# Reading an antibody interface on smoothelin-like protein 2

A methionine near the start of a helix sits at the center of this site, ringed by the antibody's heavy-chain loops. It belongs to the target, the calponin-homology domain of human smoothelin-like protein 2, and the binder is an antibody Fv.

Target sequence: SSIKQILLEWCRSKTLGYQHVDLQNFSSSWSDGMAFCALVHSFFPDAFDYNSLSPTQRQKNFELAFTMAENLANCERLIEVEDMMVMGRKPDPMCVFTYVQSLYNHLR

Starting design: VH: QVQLQESGPGLVKPSQTLSLTCSFSGFSLSTSGQSNGWIRQPSGKGLEWLAHIYASNLKAYNPSLKSRLTISKDTSKNQVSLKITSVTAADTAVYFCAHEDLEGELKEYWGQGTLVTVSS VL: DIQMTQSTSSLSASVGDRVTITCRASQSIGFSLNWYQQKPGKAVKLLIYYTDNLQSGVPSRFSGSGSGTDYTLTISSLQQEDFATYFCQQSLGFSWTFGQGTKLEIK

The predicted pose of the binder on its target:
Amino acid sequence: SSIKQILLEWCRSKTLGYQHVDLQNFSSSWSDGMAFCALVHSFFPDAFDYNSLSPTQRQKNFELAFTMAENLANCERLIEVEDMMVMGRKPDPMCVFTYVQSLYNHLR
Amino acid sequence: QVQLQESGPGLVKPSQTLSLTCSFSGFSLSTSGQSNGWIRQPSGKGLEWLAHIYASNLKAYNPSLKSRLTISKDTSKNQVSLKITSVTAADTAVYFCAHEDLEGELKEYWGQGTLVTVSS
Amino acid sequence: DIQMTQSTSSLSASVGDRVTITCRASQSIGFSLNWYQQKPGKAVKLLIYYTDNLQSGVPSRFSGSGSGTDYTLTISSLQQEDFATYFCQQSLGFSWTFGQGTKLEIK
């Protein structure tokens, strides 16, 4: 039983039906910020309009997701928006995995 | 197959910089999904985490020691290094390096440790 | 900063006993709790990761449980080789914090 696989399946379950989200890993699948937004939105559907978001607006997506997780779920910002922007299309999977563990702890 | 070997000076005088190196075999530092770091243990005391470095070069430090710590890696030599500035007797400890891998056969690997004594 | 407390610094038990070592986090850490064993003069050995997963090669008499802030390591039938100090450690976020250790002495 892989904790990595269990956590990824939890994320997939919570983001079922969200456009622009296809979670296959803890790296490229998170690179445009849409998955982070979808995950947070699944717990706080009235906090923002998910359907107005675009996968091309990476910086805005990260800022929204990290801010909402911090303000609504007390999940501290472990990865800065600038870190995700610098990491590009293949963000560091250990870093993403670590932050998603924190989201799991604070959202569930 | 995965092995970690710490290398350090053994003895360091107060106020000097302590430099430690961890050499890895059985995997490459260029591979994603890993972190590598340092933990120390003063004689008869508990474990104190010092720093991690990630494949992306993101770094994390123990906040109580951050101003004195620098972690770095050299992927061509497959080594991770730690520097601790302005050492005192309180820095006398066994220093361990550790490796964490998302995809590895084992979750976590530790070296055997290297004793560093700070003595005038 | 997440603090880890092992309220018992030392305990004694006999071979065959069921032993429980406890660890408390200063805030919720979910499943992100590991247990380590260190025998005198030896390297640190990971026993249990993510609350209840045994590292390969660790005897099945070791088990872990807990959630939120309260965690336990259990040795179901203590063996002579289990004399050691046991540390808990949180891995939520990028920083690690260790408990101060519980020394298990065998009568």
């Amino acid at each position: 039983s892989s904790i990595k696989q269990i956590l990824l399946e939890w994320c997939r379950s919570k983001t079922l039906g969200y456009q622009h989200v296809d979670l296959q890993n803890f790296s490229s699948s998170w690179s445009d910020g849409m998955a982070f937004c979808a995950l947070v939105h699944s717990f706080f559907p009235d906090a923002f309009d998910y359907n107005s978001l675009s996968p091309t607006q990476r910086q805005k997506n990260f800022e929204l997701a990290f801010t909402m997780a911090e303000n609504l779920a007390n999940c501290e910002r472990l990865i800065e928006v600038e870190d995700m922007m610098v990491m590009g299309r293949k963000p560091d999977p250990m870093c993403v995995f670590t932050y998603v563990q924190s989201l799991y702890n604070h959202l569930r | 197959q995965v092995q970690l070997q710490e290398s350090g000076p053994g003895l360091v005088k107060p106020s000097q910089t302590l430099s430690l190196t961890c050499s890895f075999s059985g995997f490459s530092l260029s591979t994603s999904g890993q972190s590598n770091g340092w933990i120390r243990q003063p004689s008869g005391k508990g474990l104190e985490w010092l720093a991690h470095i990630y494949a992306s070069n993101l770094k994390a430090y123990n906040p109580s020691l951050k101003s004195r710590l620098t972690i770095s890696k050299d992927t061509s030599k497959n080594q991770v290094s730690l520097k601790i500035t302005s050492v005192t007797a309180a820095d006398t400890a066994v220093y361990f390096c550790a490796h964490e891998d998302l995809e590895g056969e084992l979750k976590e690997y530790w070296g055997q440790g290297t004793l560093v004594t700070v003595s005038s | 900063d997440i603090q880890m407390t092992q309220s018992t610094s030392s305990l004694s038990a006999s071979v065959g006993d069921r032993v429980t070592i406890t660890c408390r986090a200063s805030q919720s850490i979910g499943f992100s709790l590991n247990w380590y064993q260190q025998k005198p003069g030896k390297a640190v050995k990971l026993l249990i990761y993510y609350t209840d997963n045994l590292q390969s090669g660790v005897p099945s008499r070791f088990s872990g449980s807990g959630s939120g802030t309260d965690y336990t390591l259990t040795i179901s039938s203590l063996q002579q080789e289990d004399f050691a100090t046991y540390f808990c450690q949180q891995s939520l976020g990028f920083s690690w914090t260790f408990g101060q250790g519980t020394k298990l002495e065998i009568k």

Numbering runs sequentially along each chain and follows no antibody scheme. The methionine is target M94, with D92, P93, C95 and F97 close by. The light chain reaches farther along the same helix, to target Q101, Y104 and N105.

All structures and binding effects here come from computation, not experiment. Each candidate is compared with the working design, the best one so far, and its substitutions carry forward only where stated.

## CDR-H3 around target M94

Predicted affinity after heavy-chain L102F stands above that of the starting design. The leucine lies against target K4, P93, M94 and F97. Phenylalanine keeps these neighbors, reaches target F26 and adds a backbone hydrogen bond to K4, although heavy-chain E103 loses its salt bridge to that lysine. The larger ring probably fills this mostly nonpolar patch better. L102F enters the working design.

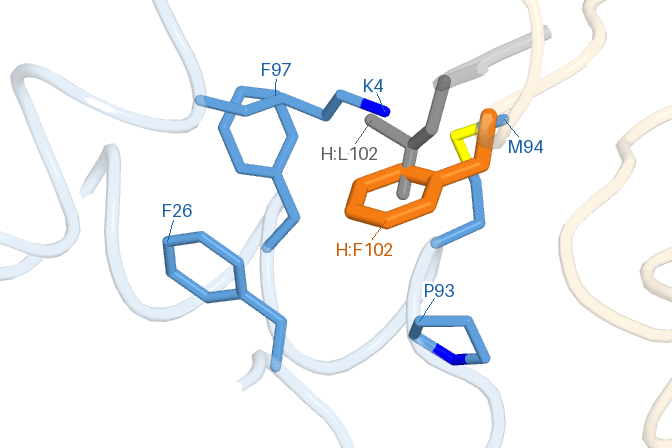
Heavy-chain L102F, with the old side chain in gray, the new one in orange, and target K4, F26, P93, M94 and F97 in blue. Here and below, any dashes link polar atoms that lie close in one sampled model; the discussion ignores those that don't recur across predictions.

Relative to the working design, heavy-chain E100L/D101Q is predicted to leave complex formation about the same. Position 100 rests against target M94 as either glutamate or leucine, and position 101 only grazes it before and after. Removing these negative charges brings no evident benefit.

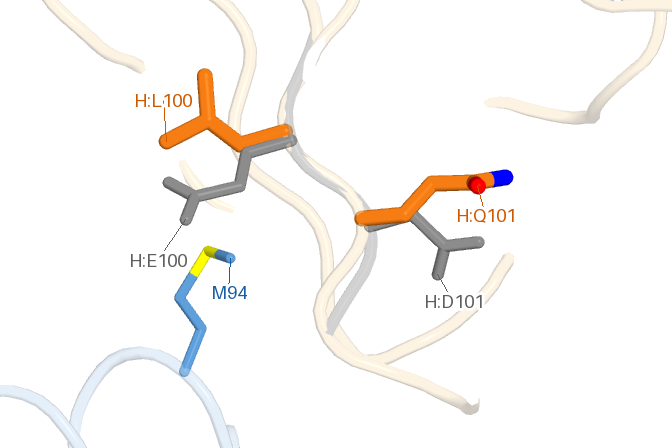
Heavy-chain E100L/D101Q beside target M94.

## CDR-L1 and the heavy-chain loops near target K4 and P93

The light-chain F31L/S32W variant is about level with the working design in computed binding. F31 contacts target I3, L7, Q101 and Y104, whereas leucine hardly reaches I3. Position 32 trades a hydrogen bond to target Q101 for packing against Q101 and Y104, and hydrogen bonds to target N105 are lost nearby. The new ring may roughly offset these losses.

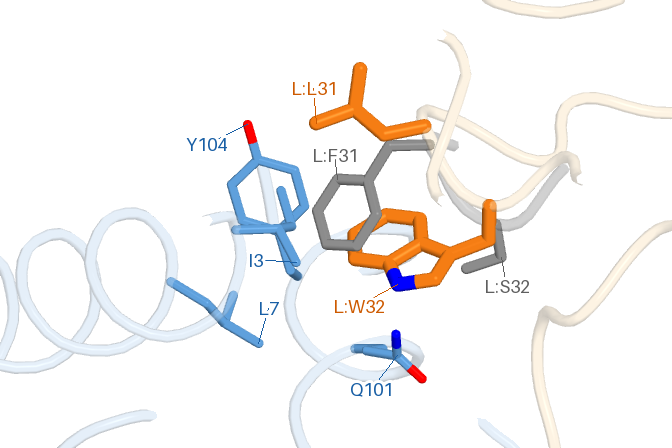
Light-chain F31L/S32W with target I3, L7, Q101 and Y104.

If you make heavy-chain G33D/A55W, predicted binding goes up. Glycine 33 offers little contact, while aspartate forms a salt bridge with target K4 and touches P93. Tryptophan 55 keeps the alanine's backbone hydrogen bond to target D92 and lays its side chain against D92 and P93. Charge pairing and added buried surface could each help, and this candidate cannot separate them. Both substitutions carry forward.

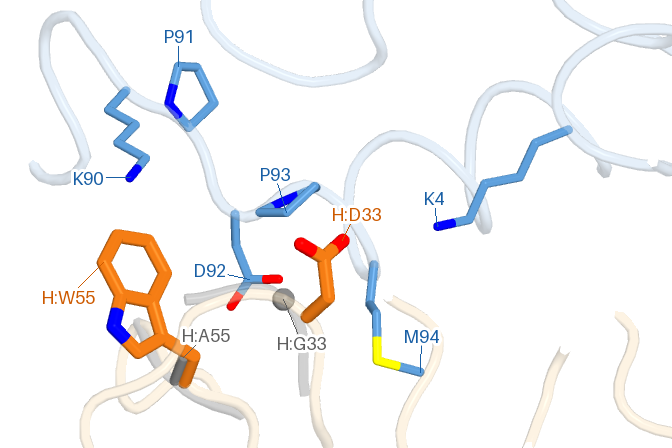
Heavy-chain G33D/A55W with target K4 and the stretch from K90 to M94.

The light-chain F31L/S91T variant shows essentially unchanged binding in the model. Leucine gives up the ring's contacts with target I3, Q101 and Y104, and threonine loses the serine's faint touch on Q101. Light-chain Y49 now meets target I3, and light-chain Y50 takes over hydrogen bonding to Q101 from S32 of the same chain. These neighbors may compensate.

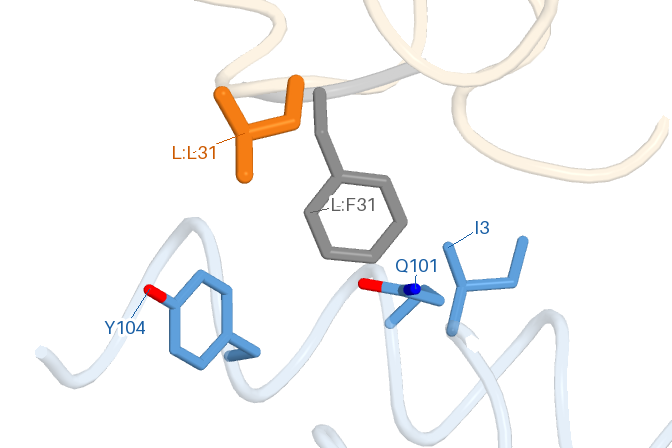
Light-chain F31L with target I3, Q101 and Y104.

Once heavy-chain E103K is made, the predicted interaction is preserved much as in the working design. Either residue makes a backbone hydrogen bond to target K4, which may explain why reversing the side chain's charge is tolerated. The salt bridge from heavy-chain D33 to target K4 disappears without evident cost.

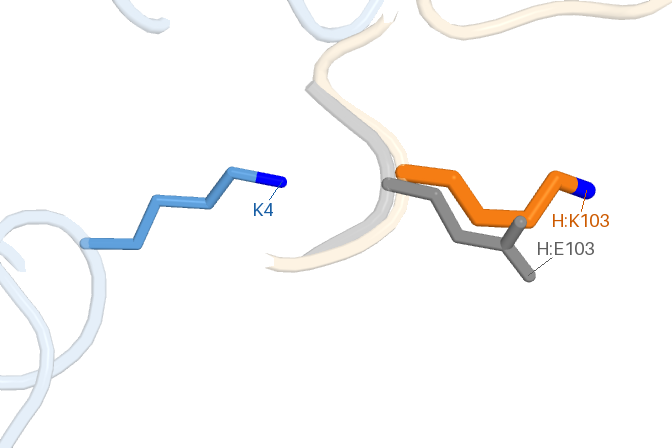
Heavy-chain E103K beside target K4.

## The heavy chain along target M87 to F97

Predicted affinity after heavy-chain S56F/E100M stands far below that of the working design. S56 nestles against target M87 and D92, hydrogen bonding to D92 through backbone and side chain, while E100 only skims target M94. The variant has no reliable bound structure, so its contacts cannot be read. Bulk and a missing hydroxyl at position 56 are plausible causes, though this pair does not isolate them.

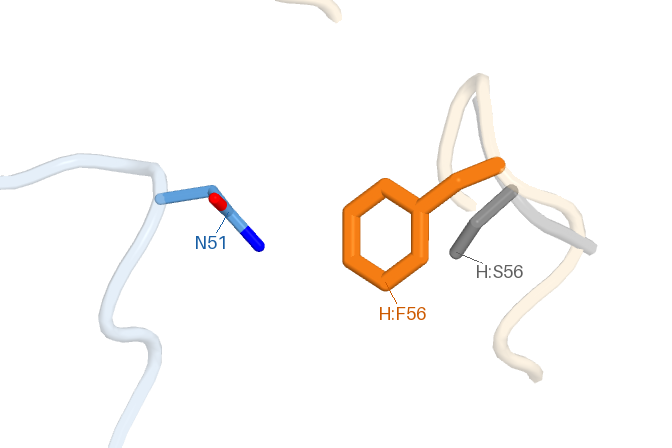
Heavy-chain S56F near target N51, with the earlier binder superimposed on the new pose.

Relative to the working design, heavy-chain W55S/F102L is predicted to strongly disfavor complex formation. Serine 55 adds a hydrogen bond to target D92 but gives up the tryptophan's packing over D92 and P93. Leucine 102 still meets target K4, M94 and F97, and exchanges I3 for P93. Undoing the earlier gain at 102 probably explains part of the drop, and removing the ring at 55 may add to it.

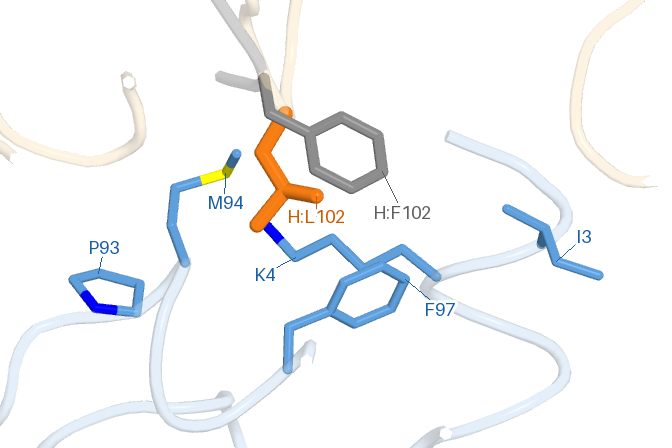
Heavy-chain F102L with target I3, K4, P93, M94 and F97.

The heavy-chain S35G/F102Q variant is a weaker predicted binder than the working design. Glycine loses most of the serine's contact with target M94. Glutamine retains target K4 and F97 but lets go of I3 and M94. Both changes uncover nonpolar target surface, so either could be responsible.

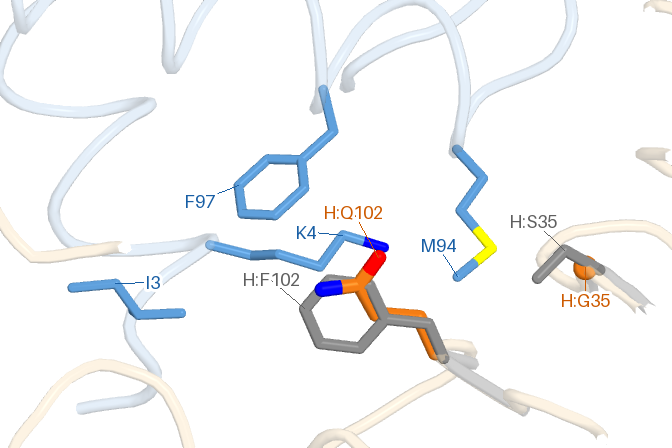
Heavy-chain S35G/F102Q with target I3, K4, M94 and F97.

If you make heavy-chain S56W, computed binding goes down sharply. Again, the antibody cannot be placed on the target with confidence, and this time position 56 is the only change. The likely reason, which also fits phenylalanine, is that a large ring can neither fit beside target M87 and D92 nor replace the serine hydroxyl's bond to D92.

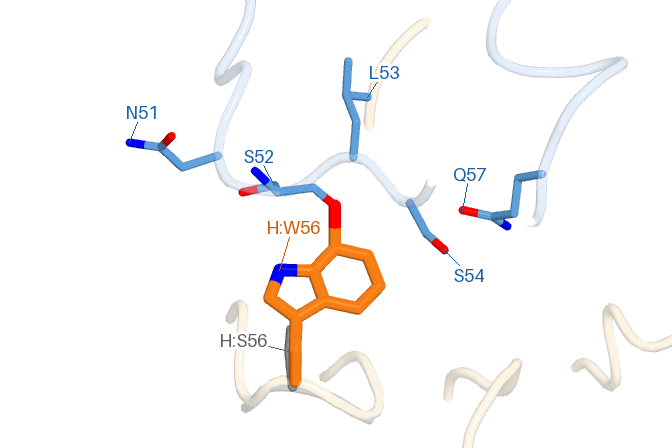
Heavy-chain S56W near target N51 to S54 and Q57, with the earlier binder superimposed on the new pose.

The variant combining heavy-chain S35L with light-chain G30S shows poorer predicted binding. Leucine 35 touches target M94 as serine does. Light-chain S30 replaces the glycine's backbone bond to target N105 with hydrogen bonds to N105 and R108. Meanwhile, heavy-chain L58 loses target M87 and heavy-chain F102 loses target I3. The added polar contacts may not repay the disturbed packing.

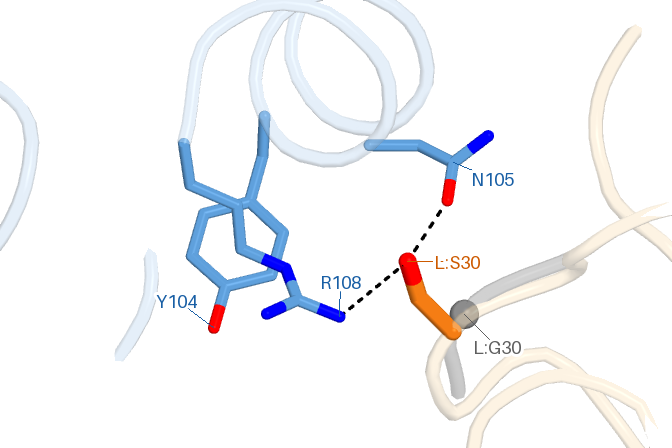
Light-chain G30S with target Y104, N105 and R108.

Once heavy-chain S35V/E103Q is made, the modelled interaction is largely preserved. Valine maintains the serine's contact with target M94, while glutamine loses the backbone hydrogen bond to target K4. Position 35 apparently accepts a compact nonpolar side chain, and the bond from 103 seems dispensable here.

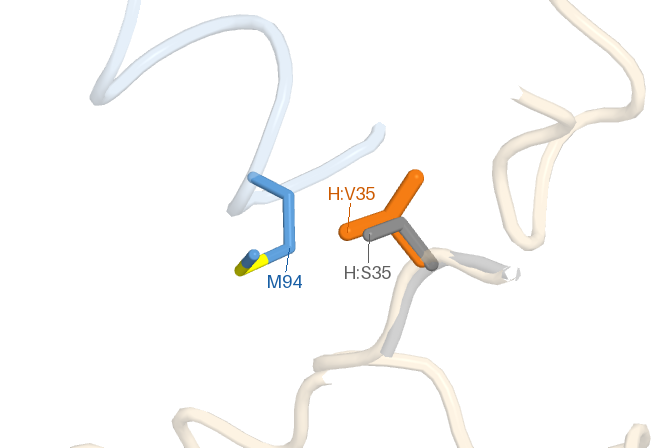
Heavy-chain S35V beside target M94.

Predicted affinity after heavy-chain S32W/S35N stands below that of the working design. Tryptophan extends position 32 from target P93 to S27 and K90 as well, and asparagine 35 stays against target M94. However, heavy-chain W55 loses target P93, heavy-chain S56 loses target M87, and heavy-chain D33 loses its salt bridge. The new residues may unsettle their neighbors, though neither can be singled out.

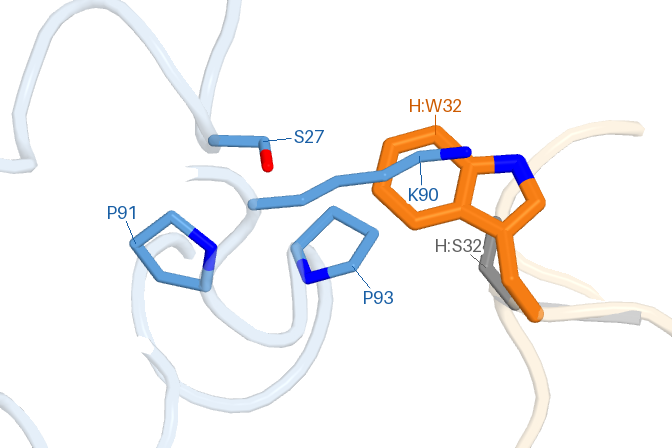
Heavy-chain S32W with target S27, K90, P91 and P93.

Relative to the working design, heavy-chain L58F/E103K is predicted to slightly favor complex formation. Phenylalanine meets the same target residues as leucine, D83, M87 and C95, and lysine keeps the backbone bond to target K4. Because E103K alone is neutral, the small gain probably comes from L58F, perhaps through a closer fit. Both substitutions enter the working design.

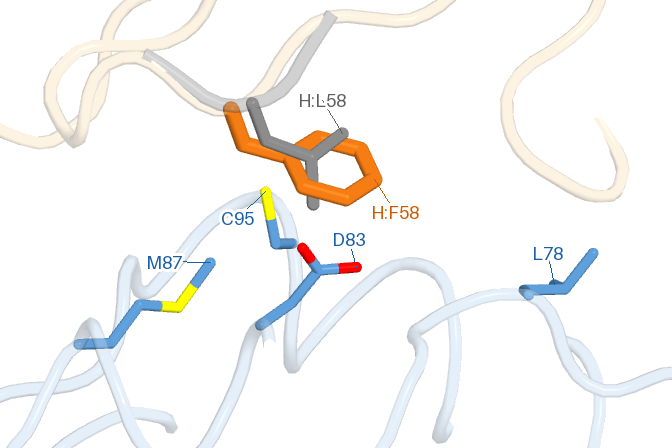
Heavy-chain L58F with target L78, D83, M87 and C95.

## Light-chain contacts and the heavy-chain rim

The light-chain Y50V/G93D variant is expected to be a weaker binder than the working design. Tyrosine spans target I3 and F97, but valine reaches only I3. Aspartate 93 leans on target L78, which glycine scarcely meets, but also brings its negative charge near target E76. Lost aromatic packing and charge repulsion are both plausible costs.

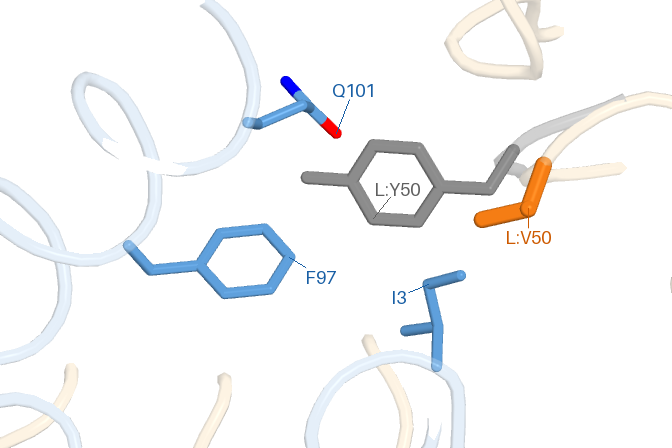
Light-chain Y50V with target I3, F97 and Q101.

If you make heavy-chain W55R together with light-chain F31M, predicted binding goes down. Arginine only brushes target K90 and D92, losing the tryptophan's packing and backbone bond. Methionine holds none of the phenylalanine's contacts with target I3, Q101 and Y104, and nearby hydrogen bonds to target N105 vanish. Either change may contribute. Notice that placing arginine near an aspartate does not guarantee a salt bridge.

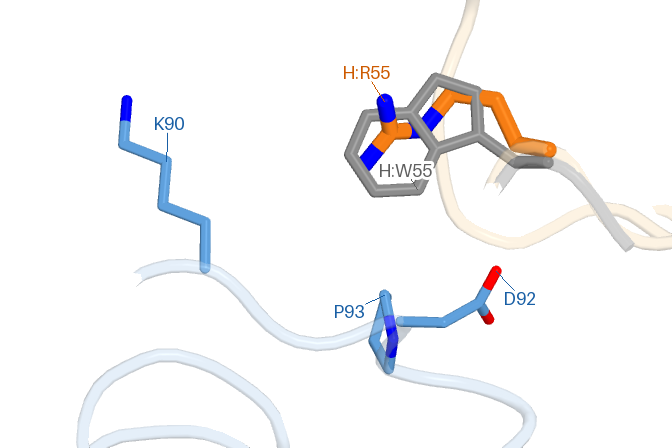
Heavy-chain W55R with target K90, D92 and P93.

The heavy-chain Q34T/G104D variant shows about the same computed binding. Position 34 remains marginal to target M94, and position 104 remains at the fringe of the target's N-terminal helix. Neither side chain really engages the target, which probably explains the indifference.

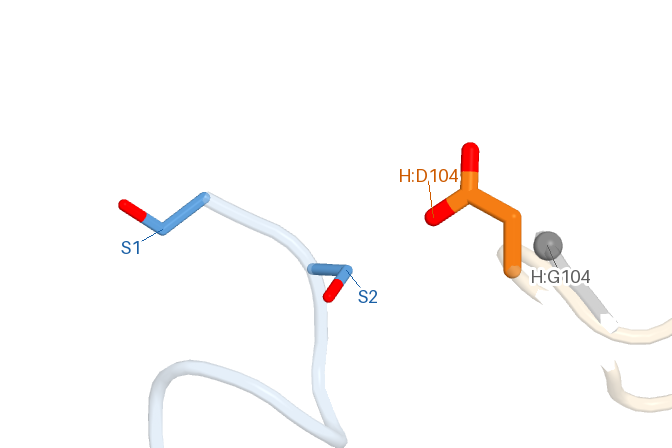
Heavy-chain G104D with target S1 and S2.

Once heavy-chain G104K and light-chain I29T are made, the predicted interaction is much as in the working design. Old and new residues alike make only glancing contact, near target K4 and N105 respectively. Light-chain contacts around target Q101 rearrange without net effect. Heavy-chain position 104 thus appears to tolerate either charge.

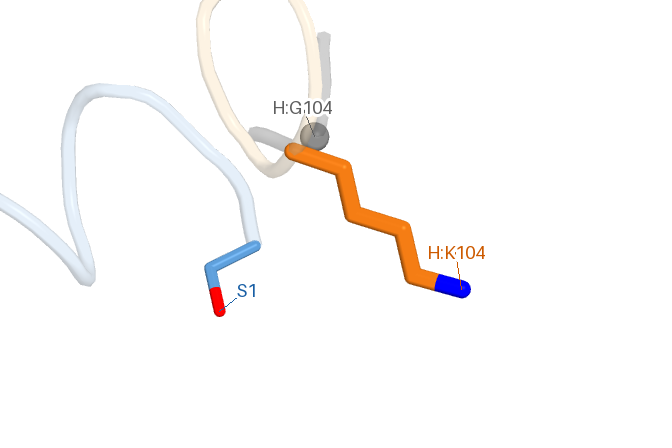
Heavy-chain G104K beside target S1.

## The whole interface

The best design overall carries heavy-chain G33D/A55W/L58F/L102F/E103K and an unchanged light chain. Its predicted binding is far better than that of the start, and its interface is modelled with confidence.

Final design: VH: QVQLQESGPGLVKPSQTLSLTCSFSGFSLSTSDQSNGWIRQPSGKGLEWLAHIYWSNFKAYNPSLKSRLTISKDTSKNQVSLKITSVTAADTAVYFCAHEDFKGELKEYWGQGTLVTVSS VL: DIQMTQSTSSLSASVGDRVTITCRASQSIGFSLNWYQQKPGKAVKLLIYYTDNLQSGVPSRFSGSGSGTDYTLTISSLQQEDFATYFCQQSLGFSWTFGQGTKLEIK

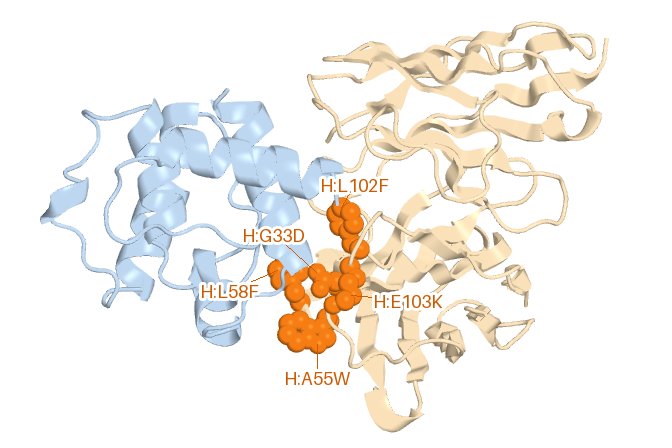
The whole final complex, with the target in pale blue, the binder in pale orange and the side chains that differ from the start as orange spheres.

The predictions favor heavy-chain aromatic residues around the target's nonpolar ridge: F102 against target K4, M94 and F97, W55 over target D92 and P93, and, more modestly, F58 beside target M87 and C95. Only F102 is tested alone. W55 arrives with heavy-chain D33, whose salt bridge comes and goes and is absent from the final model.

Between these rings, the predictions favor small residues. Heavy-chain position 56 is best left as serine, hydrogen bonded to target D92. Heavy-chain position 35 accepts serine or valine against target M94, while glycine, leucine and asparagine appear there only in pairs that fare worse.

On the light chain, Y50 covers target I3 and F97, and CDR-L1 hydrogen bonds to target Q101 and N105. Light-chain F31 can give way to leucine in the pairs tried. Heavy-chain Y54 and light-chain L92 and F94 also line the interface, but their preferences are untested.

The changes to avoid are a bulky ring at heavy-chain 56 and removal of the ring at heavy-chain 102. With less certainty, the predictions also argue against replacing heavy-chain W55 or light-chain Y50, putting tryptophan at heavy-chain 32, or placing an acid near target E76. Charge changes at heavy-chain 103 and 104 make little predicted difference.